Editing a minibinder against an HTH crp-type domain-containing protein

The target was an HTH crp-type domain-containing protein from a Gemmatimonadota bacterium.

Target sequence: MSRRLRRVDEKVGSLVLLDVNGRVAQLLLDLADEAGSDKITRRLTHHTIAQMIGSSRETVSRTMRELVDRGYIEISRREILIRDRAALEASAGRS

Starting binder: HNDEEDLEGYSSEDILFILDAEVQDRGGRISLRDTRSYFRALRREARREGGERRARRAIREMKRIVERRMRRANPRGYREAMRLINRLERQ

The predicted pose of the binder on its target:
């Protein structure tokens, strides 16, 4: 498989193998990495997250609640803050 | 910095989620200024989504969050926040 095709296959495979928790964790980590910060200041509705990972808004809301309750992220009107990056990485299968 | 502008673009359900998460993280604390900002943004967005029926439902959910997160942890703050919400609802 060419390098370009393998990279695409790996990305698609990751998304298919990850449950919604893993897909949300991967998205948040990717956004934080793009920002160069554990603070994600981009406005993210649960509907937008659901569209980005191929899930329903209700399922995303439930997942985000779990991440908040476990202390992995903190949410305010201004940002999503990654509080426990290692735990979030484990959820995304990156450990 | 905690004005209604920070909540523009969110649905009523998002606003309720953010409120719940912030109050939870702060151990059941929320300022009256923030309470007013959340209430106004929530009512405005809920009205836009489904009129007064949706707004009444959203306000009930806000009251449930305030009760759940604050009544035991911060009884004085709970009473003050609920009093403000009820006053704003009449406006």

All structures and binding outcomes here were predicted, with no experimental measurement behind them.

The first design made the edit p.Glu80Arg in the binder's fourth helix, where the glutamate had no stable contact with the target. Applied to the template, meaning the best binder so far, it was predicted to be binding-neutral. The arginine found no partner either, which probably explains why reversing the charge mattered so little.

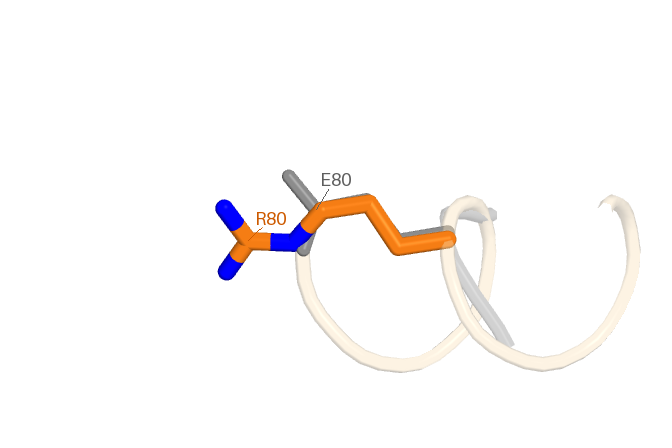
The p.Glu80Arg site, with no target residue near enough to draw; close-ups show old side chains in gray, new ones in orange and target residues in blue. Dashes in these pictures mark polar contacts in a single prediction; the discussion ignores those that don't recur across predictions.

Next came p.Ile30Leu, at a binder loop residue with no lasting hold on the target. Its computed effect on binding was neutral. Leucine also stayed out of the interface, and so similar a side chain presumably changed little. The template remained the starting binder.

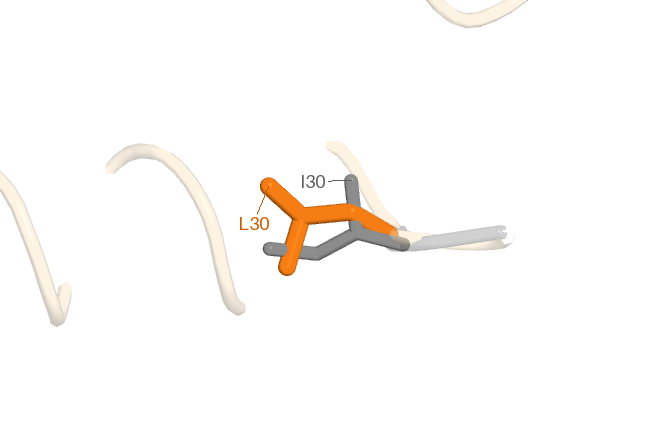
The p.Ile30Leu site, with no target residue in range.

In the binder's second helix, p.Asp34Arg replaced an aspartate that formed a salt bridge with target Arg77. Our calculations indicated that it disfavored complex formation, and it was dropped. The new arginine made a backbone hydrogen bond to Arg77 but set positive charge beside positive charge, and binder Glu22 lost its own bridge to Arg77. Added hydrogen bonds from binder Asp3, Tyr10 and Ser37 apparently could not make up for the lost charge pairing.

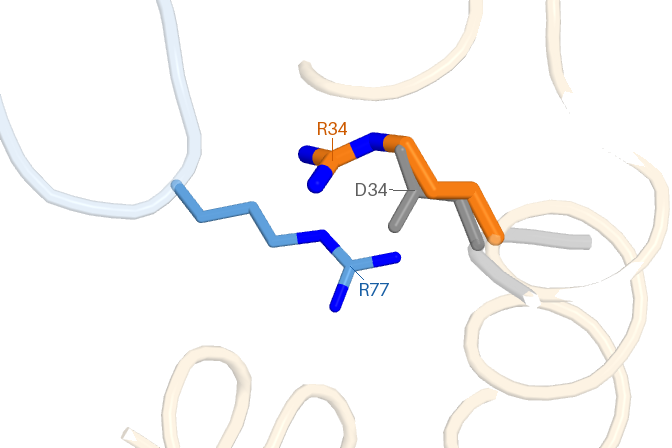
The p.Asp34Arg edit beside target Arg77.

One design combined p.Phe39Val and p.Arg54Glu, in the binder's second and third helices, where neither residue held a regular target contact. Applied to the template, the pair was predicted to favor binding, and both edits were carried forward. The new residues stayed clear of the target too, so the contacts did not explain the gain, and neither edit could be credited alone.

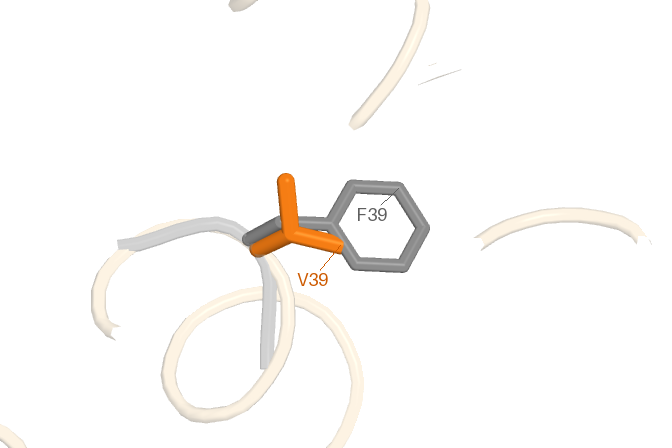
The p.Phe39Val site, with no target residue close enough to show.

In the binder's first helix, p.Gln24Lys replaced a glutamine hydrogen-bonded to target Arg65 and Asp69. The predicted effect on binding was strongly negative, and the template stood. Lysine only grazed target Val68 and Asp69, and binder His1 lost a hydrogen bond to target Arg78. A glutamine amide both donates and accepts hydrogen bonds, which probably suited these oppositely charged partners, whereas lysine can only donate.

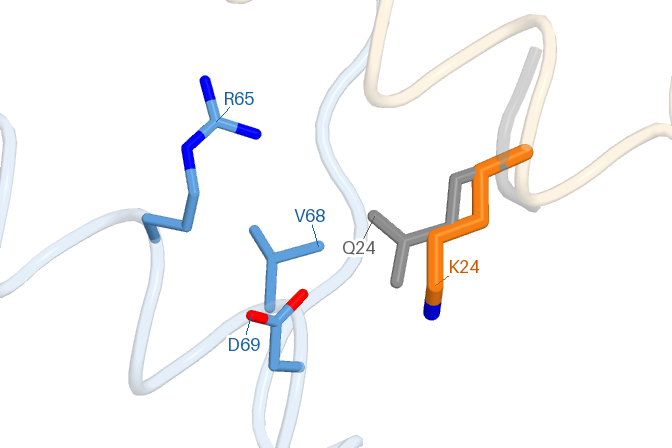
The p.Gln24Lys edit with target Arg65, Val68 and Asp69.

The same helix then received p.Ala21Asp and p.Arg26Glu. Binder Ala21 had brushed target Arg65, Val68 and Ile75, while binder Arg26 sat near the like charge of target Arg77. Our calculations indicated that the pair strongly disfavored complex formation, and it was discarded. The binder could no longer be placed reliably. A carboxylate against the nonpolar valine and isoleucine may have been costly, but the edits were not tested separately.

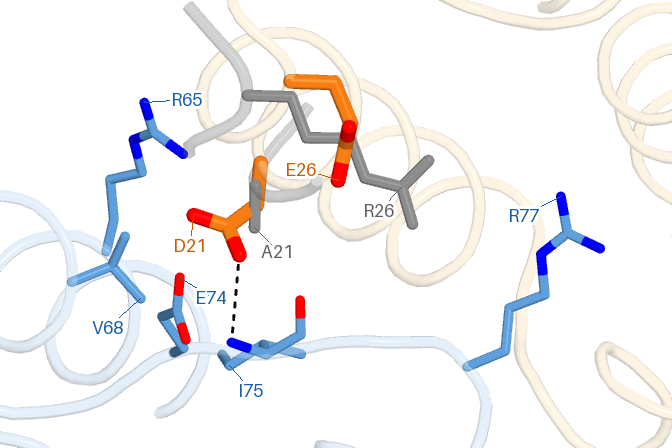
The p.Ala21Asp and p.Arg26Glu edits with target Arg65, Val68, Glu74, Ile75 and Arg77.

In the binder's opening loop, p.Glu8Asp shortened a residue whose backbone hydrogen-bonded to target Arg43. Applied to the template, it was binding-neutral in the calculations and was not kept. Aspartate only skimmed Arg43, and the bond from binder His1 to target Arg78 disappeared, suggesting that neither link was essential.

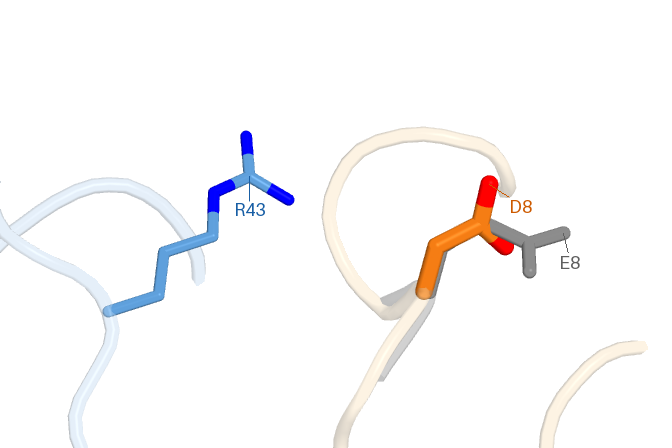
The p.Glu8Asp edit beside target Arg43.

Another design paired p.Tyr10Phe with p.Phe17Leu. Binder Tyr10, in the opening loop, had rested against target Arg43 and Thr45, and binder Phe17, in the first helix, had nestled among target His46, Met64, Arg65, Val68 and Ile75. The modelled effect on binding was strongly negative, so the template was unchanged. No dependable binding arrangement emerged. Leucine may have underfilled that largely nonpolar pocket, although the loss of the tyrosine hydroxyl could also have contributed.

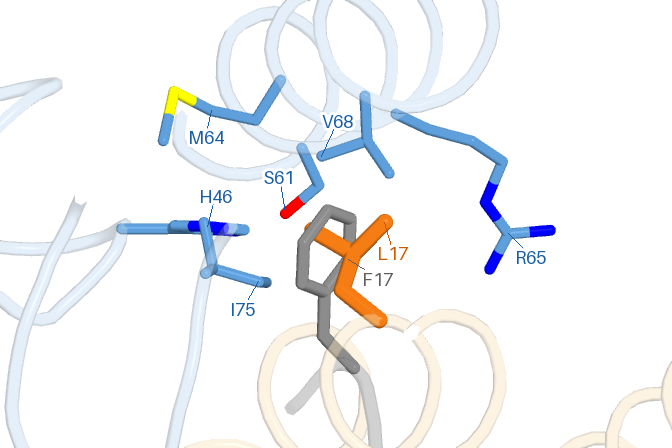
The p.Phe17Leu edit among target His46, Ser61, Met64, Arg65, Val68 and Ile75.

The edits p.Glu22Phe and p.Gln24Tyr put aromatic rings on the first helix. Binder Glu22 had lain against target Ser76 and held target Arg77 by a salt bridge and a hydrogen bond to its backbone, while binder Gln24 bonded to target Arg65 and Asp69. Our calculations indicated that the pair strongly disfavored complex formation, and neither was retained. The phenylalanine scarcely reached target Ile75 and Ser76, the tyrosine leaned on target Val68 and Asp69, and binder Phe17 lost contact with Val68. Ring contacts seemed a poor exchange for well-matched polar bonds.

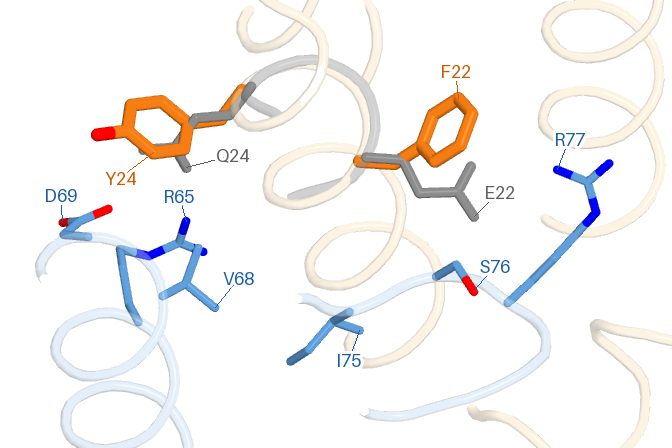
The p.Glu22Phe and p.Gln24Tyr edits with target Arg65, Val68, Asp69, Ile75, Ser76 and Arg77.

Further along that helix, p.Asp25Gln replaced an aspartate lying against target Glu74, acid beside acid. Applied to the template, it was predicted to favor binding, and this design became the new template. Glutamine kept the contact with Glu74 and added a hydrogen bond to the backbone of target Ile75. The neutral amide probably both relieved repulsion and supplied a donor for the edge of the target's strand.

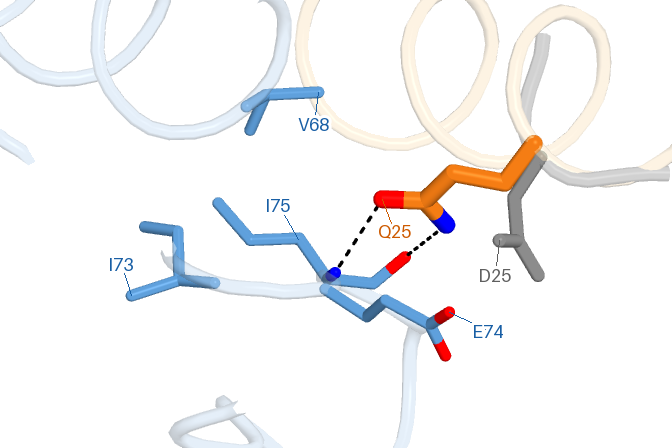
The p.Asp25Gln edit with target Val68, Ile73, Glu74 and Ile75.

With p.Glu8Ala, we returned to the binder residue whose backbone bonded to target Arg43. The computed effect on binding was neutral, and the template kept its glutamate. Alanine preserved the backbone bond. Together with the aspartate result, this suggested that the side chain here contributed little.

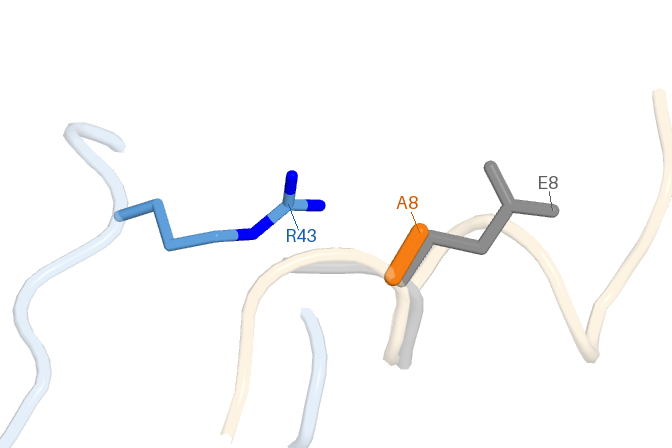
The p.Glu8Ala edit beside target Arg43.

The edit p.Phe17Ser, made alone, removed the binder ring seated among target His46, Met64, Arg65, Val68 and Ile75. Our calculations indicated that it strongly disfavored complex formation, and it was set aside. The position of the binder became uncertain, as it had in the design containing leucine here. Small, polar serine presumably left the pocket empty, pointing to Phe17 as an anchor.

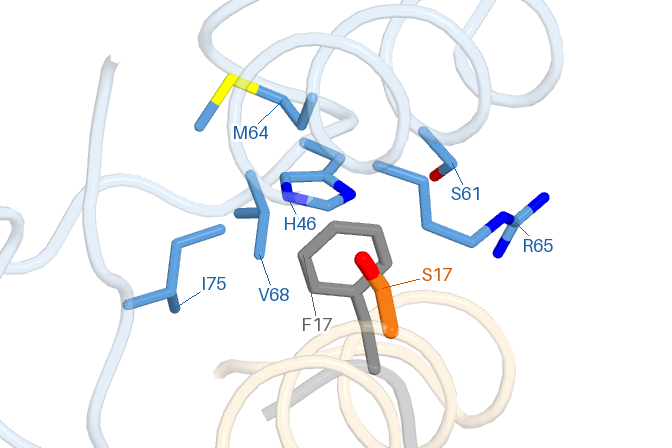
The p.Phe17Ser edit among target His46, Ser61, Met64, Arg65, Val68 and Ile75.

Near the binder's amino terminus, p.Asp3Gln changed a loop residue in only glancing contact with target Arg77. Applied to the template, it was predicted to be binding-neutral and was not adopted. Glutamine made a backbone hydrogen bond to Arg77, but such a bond from a possibly mobile tail may have been worth little.

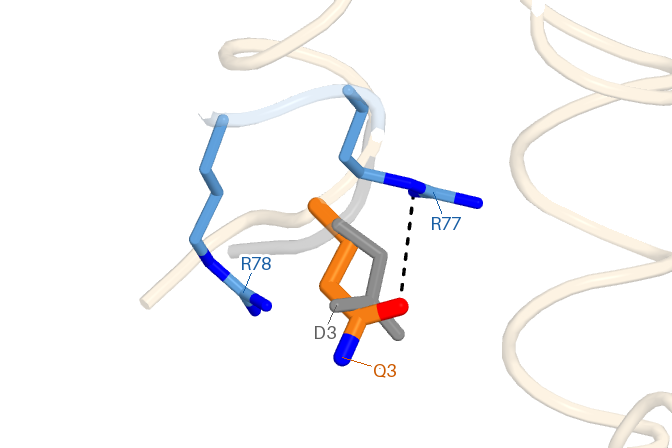
The p.Asp3Gln edit near target Arg77 and Arg78.

We then came to p.Tyr10Trp with p.Tyr38Glu. Binder Tyr10 had lain against target Arg43 and Thr45, and binder Tyr38, in the second helix, against target Arg77. Their predicted effect on binding was strongly negative, and both tyrosines stayed. Tryptophan touched target Leu44 and Thr45 but left Arg43, and binder Asp14 lost contact with Thr45. The glutamate still lay against Arg77 and gained a salt bridge to it. The bulkier tryptophan may have disturbed the loop's fit, or the ring at binder position 38 may have been missed.

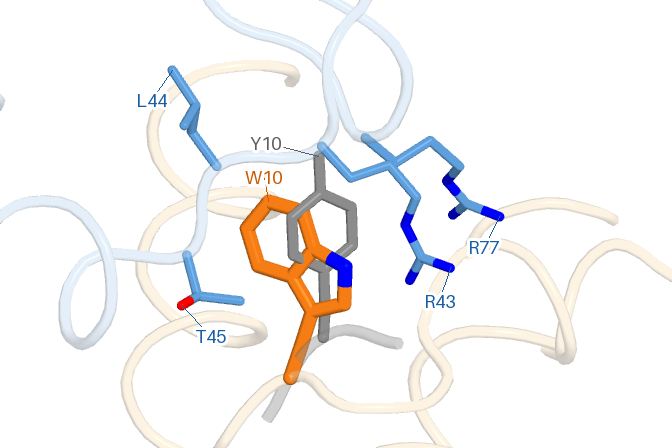
The p.Tyr10Trp edit with target Arg43, Leu44, Thr45 and Arg77.

The following design joined p.Asp6Glu and p.Gln24Arg. Binder Asp6, in the opening loop, had touched target Arg77 and made a backbone bond to target Arg43, while binder Gln24 linked target Arg65 and Asp69. Our calculations indicated that the pair strongly disfavored complex formation, leaving the template in place. The glutamate kept the backbone bond and formed salt bridges with target Arg77 and Arg78. The arginine paired with Asp69 but made no bond to Arg65, and binder Asp20 lost its bridge to Arg65. Given the lysine result, position 24 was the likelier cause, though this design did not isolate it.

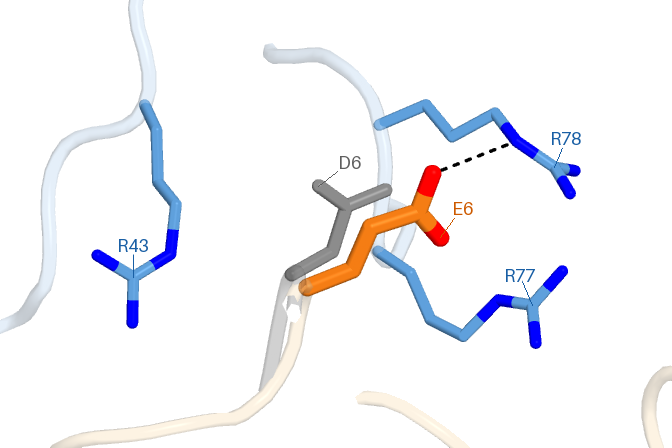
The p.Asp6Glu edit with target Arg43, Arg77 and Arg78, the old binder overlaid on the new pose.

Back in the first helix, p.Ile18Arg replaced an isoleucine fitted against target Ser76 and Arg77. Applied to the template, it was predicted to disfavor binding and was dropped. Arginine touched target Ile75 and bonded to the backbone of Ser76. Binder Gln25 now reached target Val68, but binder Phe17 lost that contact, and binder Glu22 lost its bond to the backbone of Arg77. The long, charged side chain probably unsettled its neighbors.

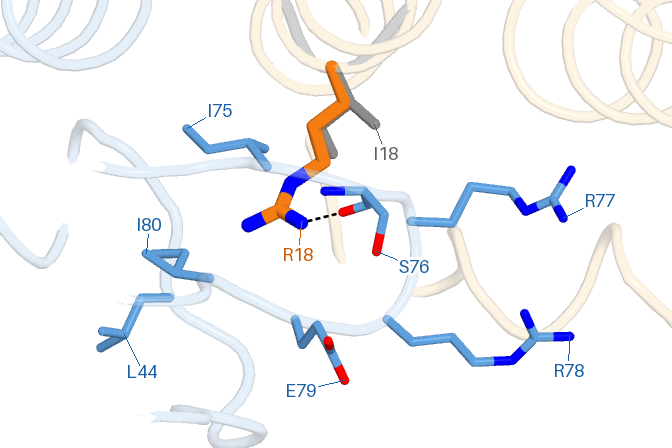
The p.Ile18Arg edit with nearby target residues, including Ile75, Ser76 and Arg77.

The edits p.Gly9Asp and p.Glu13Tyr came together. Binder Gly9, in the opening loop, had brushed target Arg43 and Thr45, and binder Glu13, in the first helix, formed a salt bridge with target Arg57. The computed effect on binding was neutral, so the template was retained. Aspartate grazed Thr45, while tyrosine lay against target Arg57 and Ser61 and hydrogen-bonded to the serine. A backbone bond to Arg43 passed from binder Asp6 to binder Glu5, and binder Phe17 lost touch with target Val68. Gains and losses may simply have balanced.

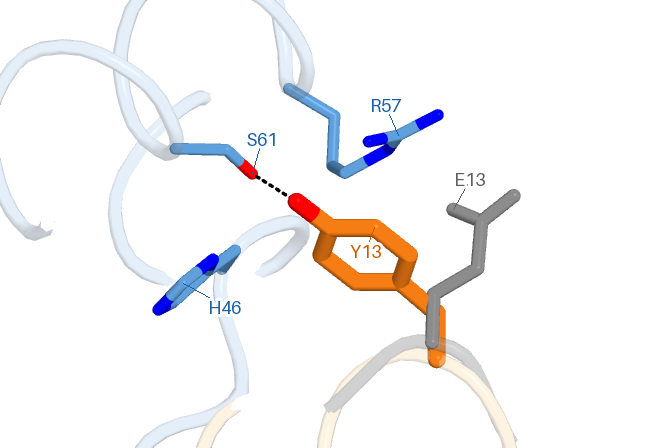
The p.Glu13Tyr edit with target His46, Arg57 and Ser61.

With p.Ala21Lys, a long side chain replaced the binder alanine that lightly touched target Arg65, Val68 and Ile75. Our calculations indicated that it strongly disfavored complex formation, and it was not kept. Lysine lay against Val68 and Ile75 and formed a salt bridge with target Asp69. Elsewhere, binder Asp6 and Tyr10 lost their contacts with target Arg43, and binder Asp14 traded target Thr45 for a bond to target Ser61. The extra bulk probably shifted the binder, and the aspartate design was also consistent with this spot suiting something small and uncharged.

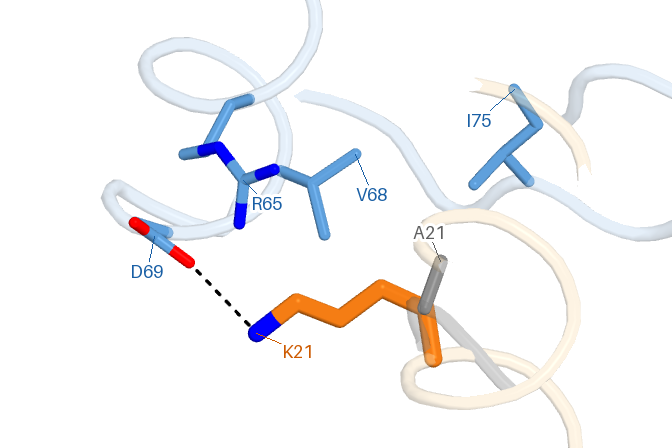
The p.Ala21Lys edit with target Arg65, Val68, Asp69 and Ile75.

The best design overall carried p.Asp25Gln, p.Phe39Val and p.Arg54Glu. It was predicted to bind far better than the starting binder, with a confidently modelled interface.

Final binder: HNDEEDLEGYSSEDILFILDAEVQQRGGRISLRDTRSYVRALRREARREGGEREARRAIREMKRIVERRMRRANPRGYREAMRLINRLERQ

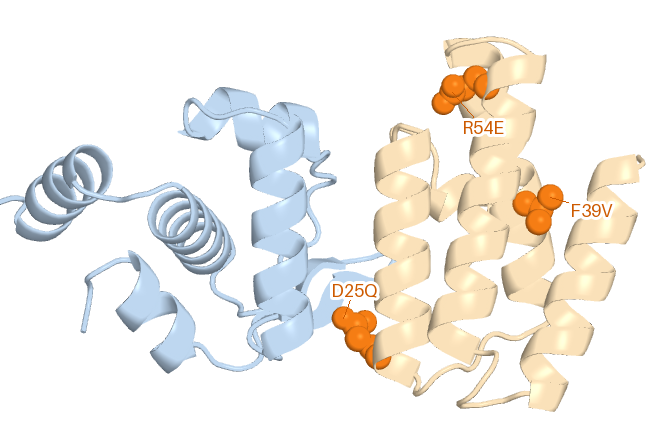
The whole final complex, with the target in pale blue, the binder in pale orange and side chains that differ from the start as orange spheres.

The predictions favored an interface built on the binder's first helix. It called for a large aromatic ring at Phe17 to fill the pocket around target Met64, Val68 and Ile75, a compact nonpolar residue at Ile18, and a small one at Ala21. Neutral amides suited binder position 24, between target Arg65 and Asp69, and position 25, beside target Glu74 and the backbone of Ile75.

Around target Arg77, the calculations favored an acid at binder position 34. The case for keeping binder Glu22, Tyr10 and Tyr38 was less direct, since they were changed only in pairs, as was the case for Val39 and Glu54 away from the interface. Binder positions 3, 8, 30 and 80 tolerated the edits tried.

The changes to avoid, by these predictions, were shrinking binder Phe17, crowding position 21, placing positive charge at positions 18, 24 or 34, and setting an acid against target Glu74. A new salt bridge was no guarantee of better predicted binding, especially when established contacts were lost along the way.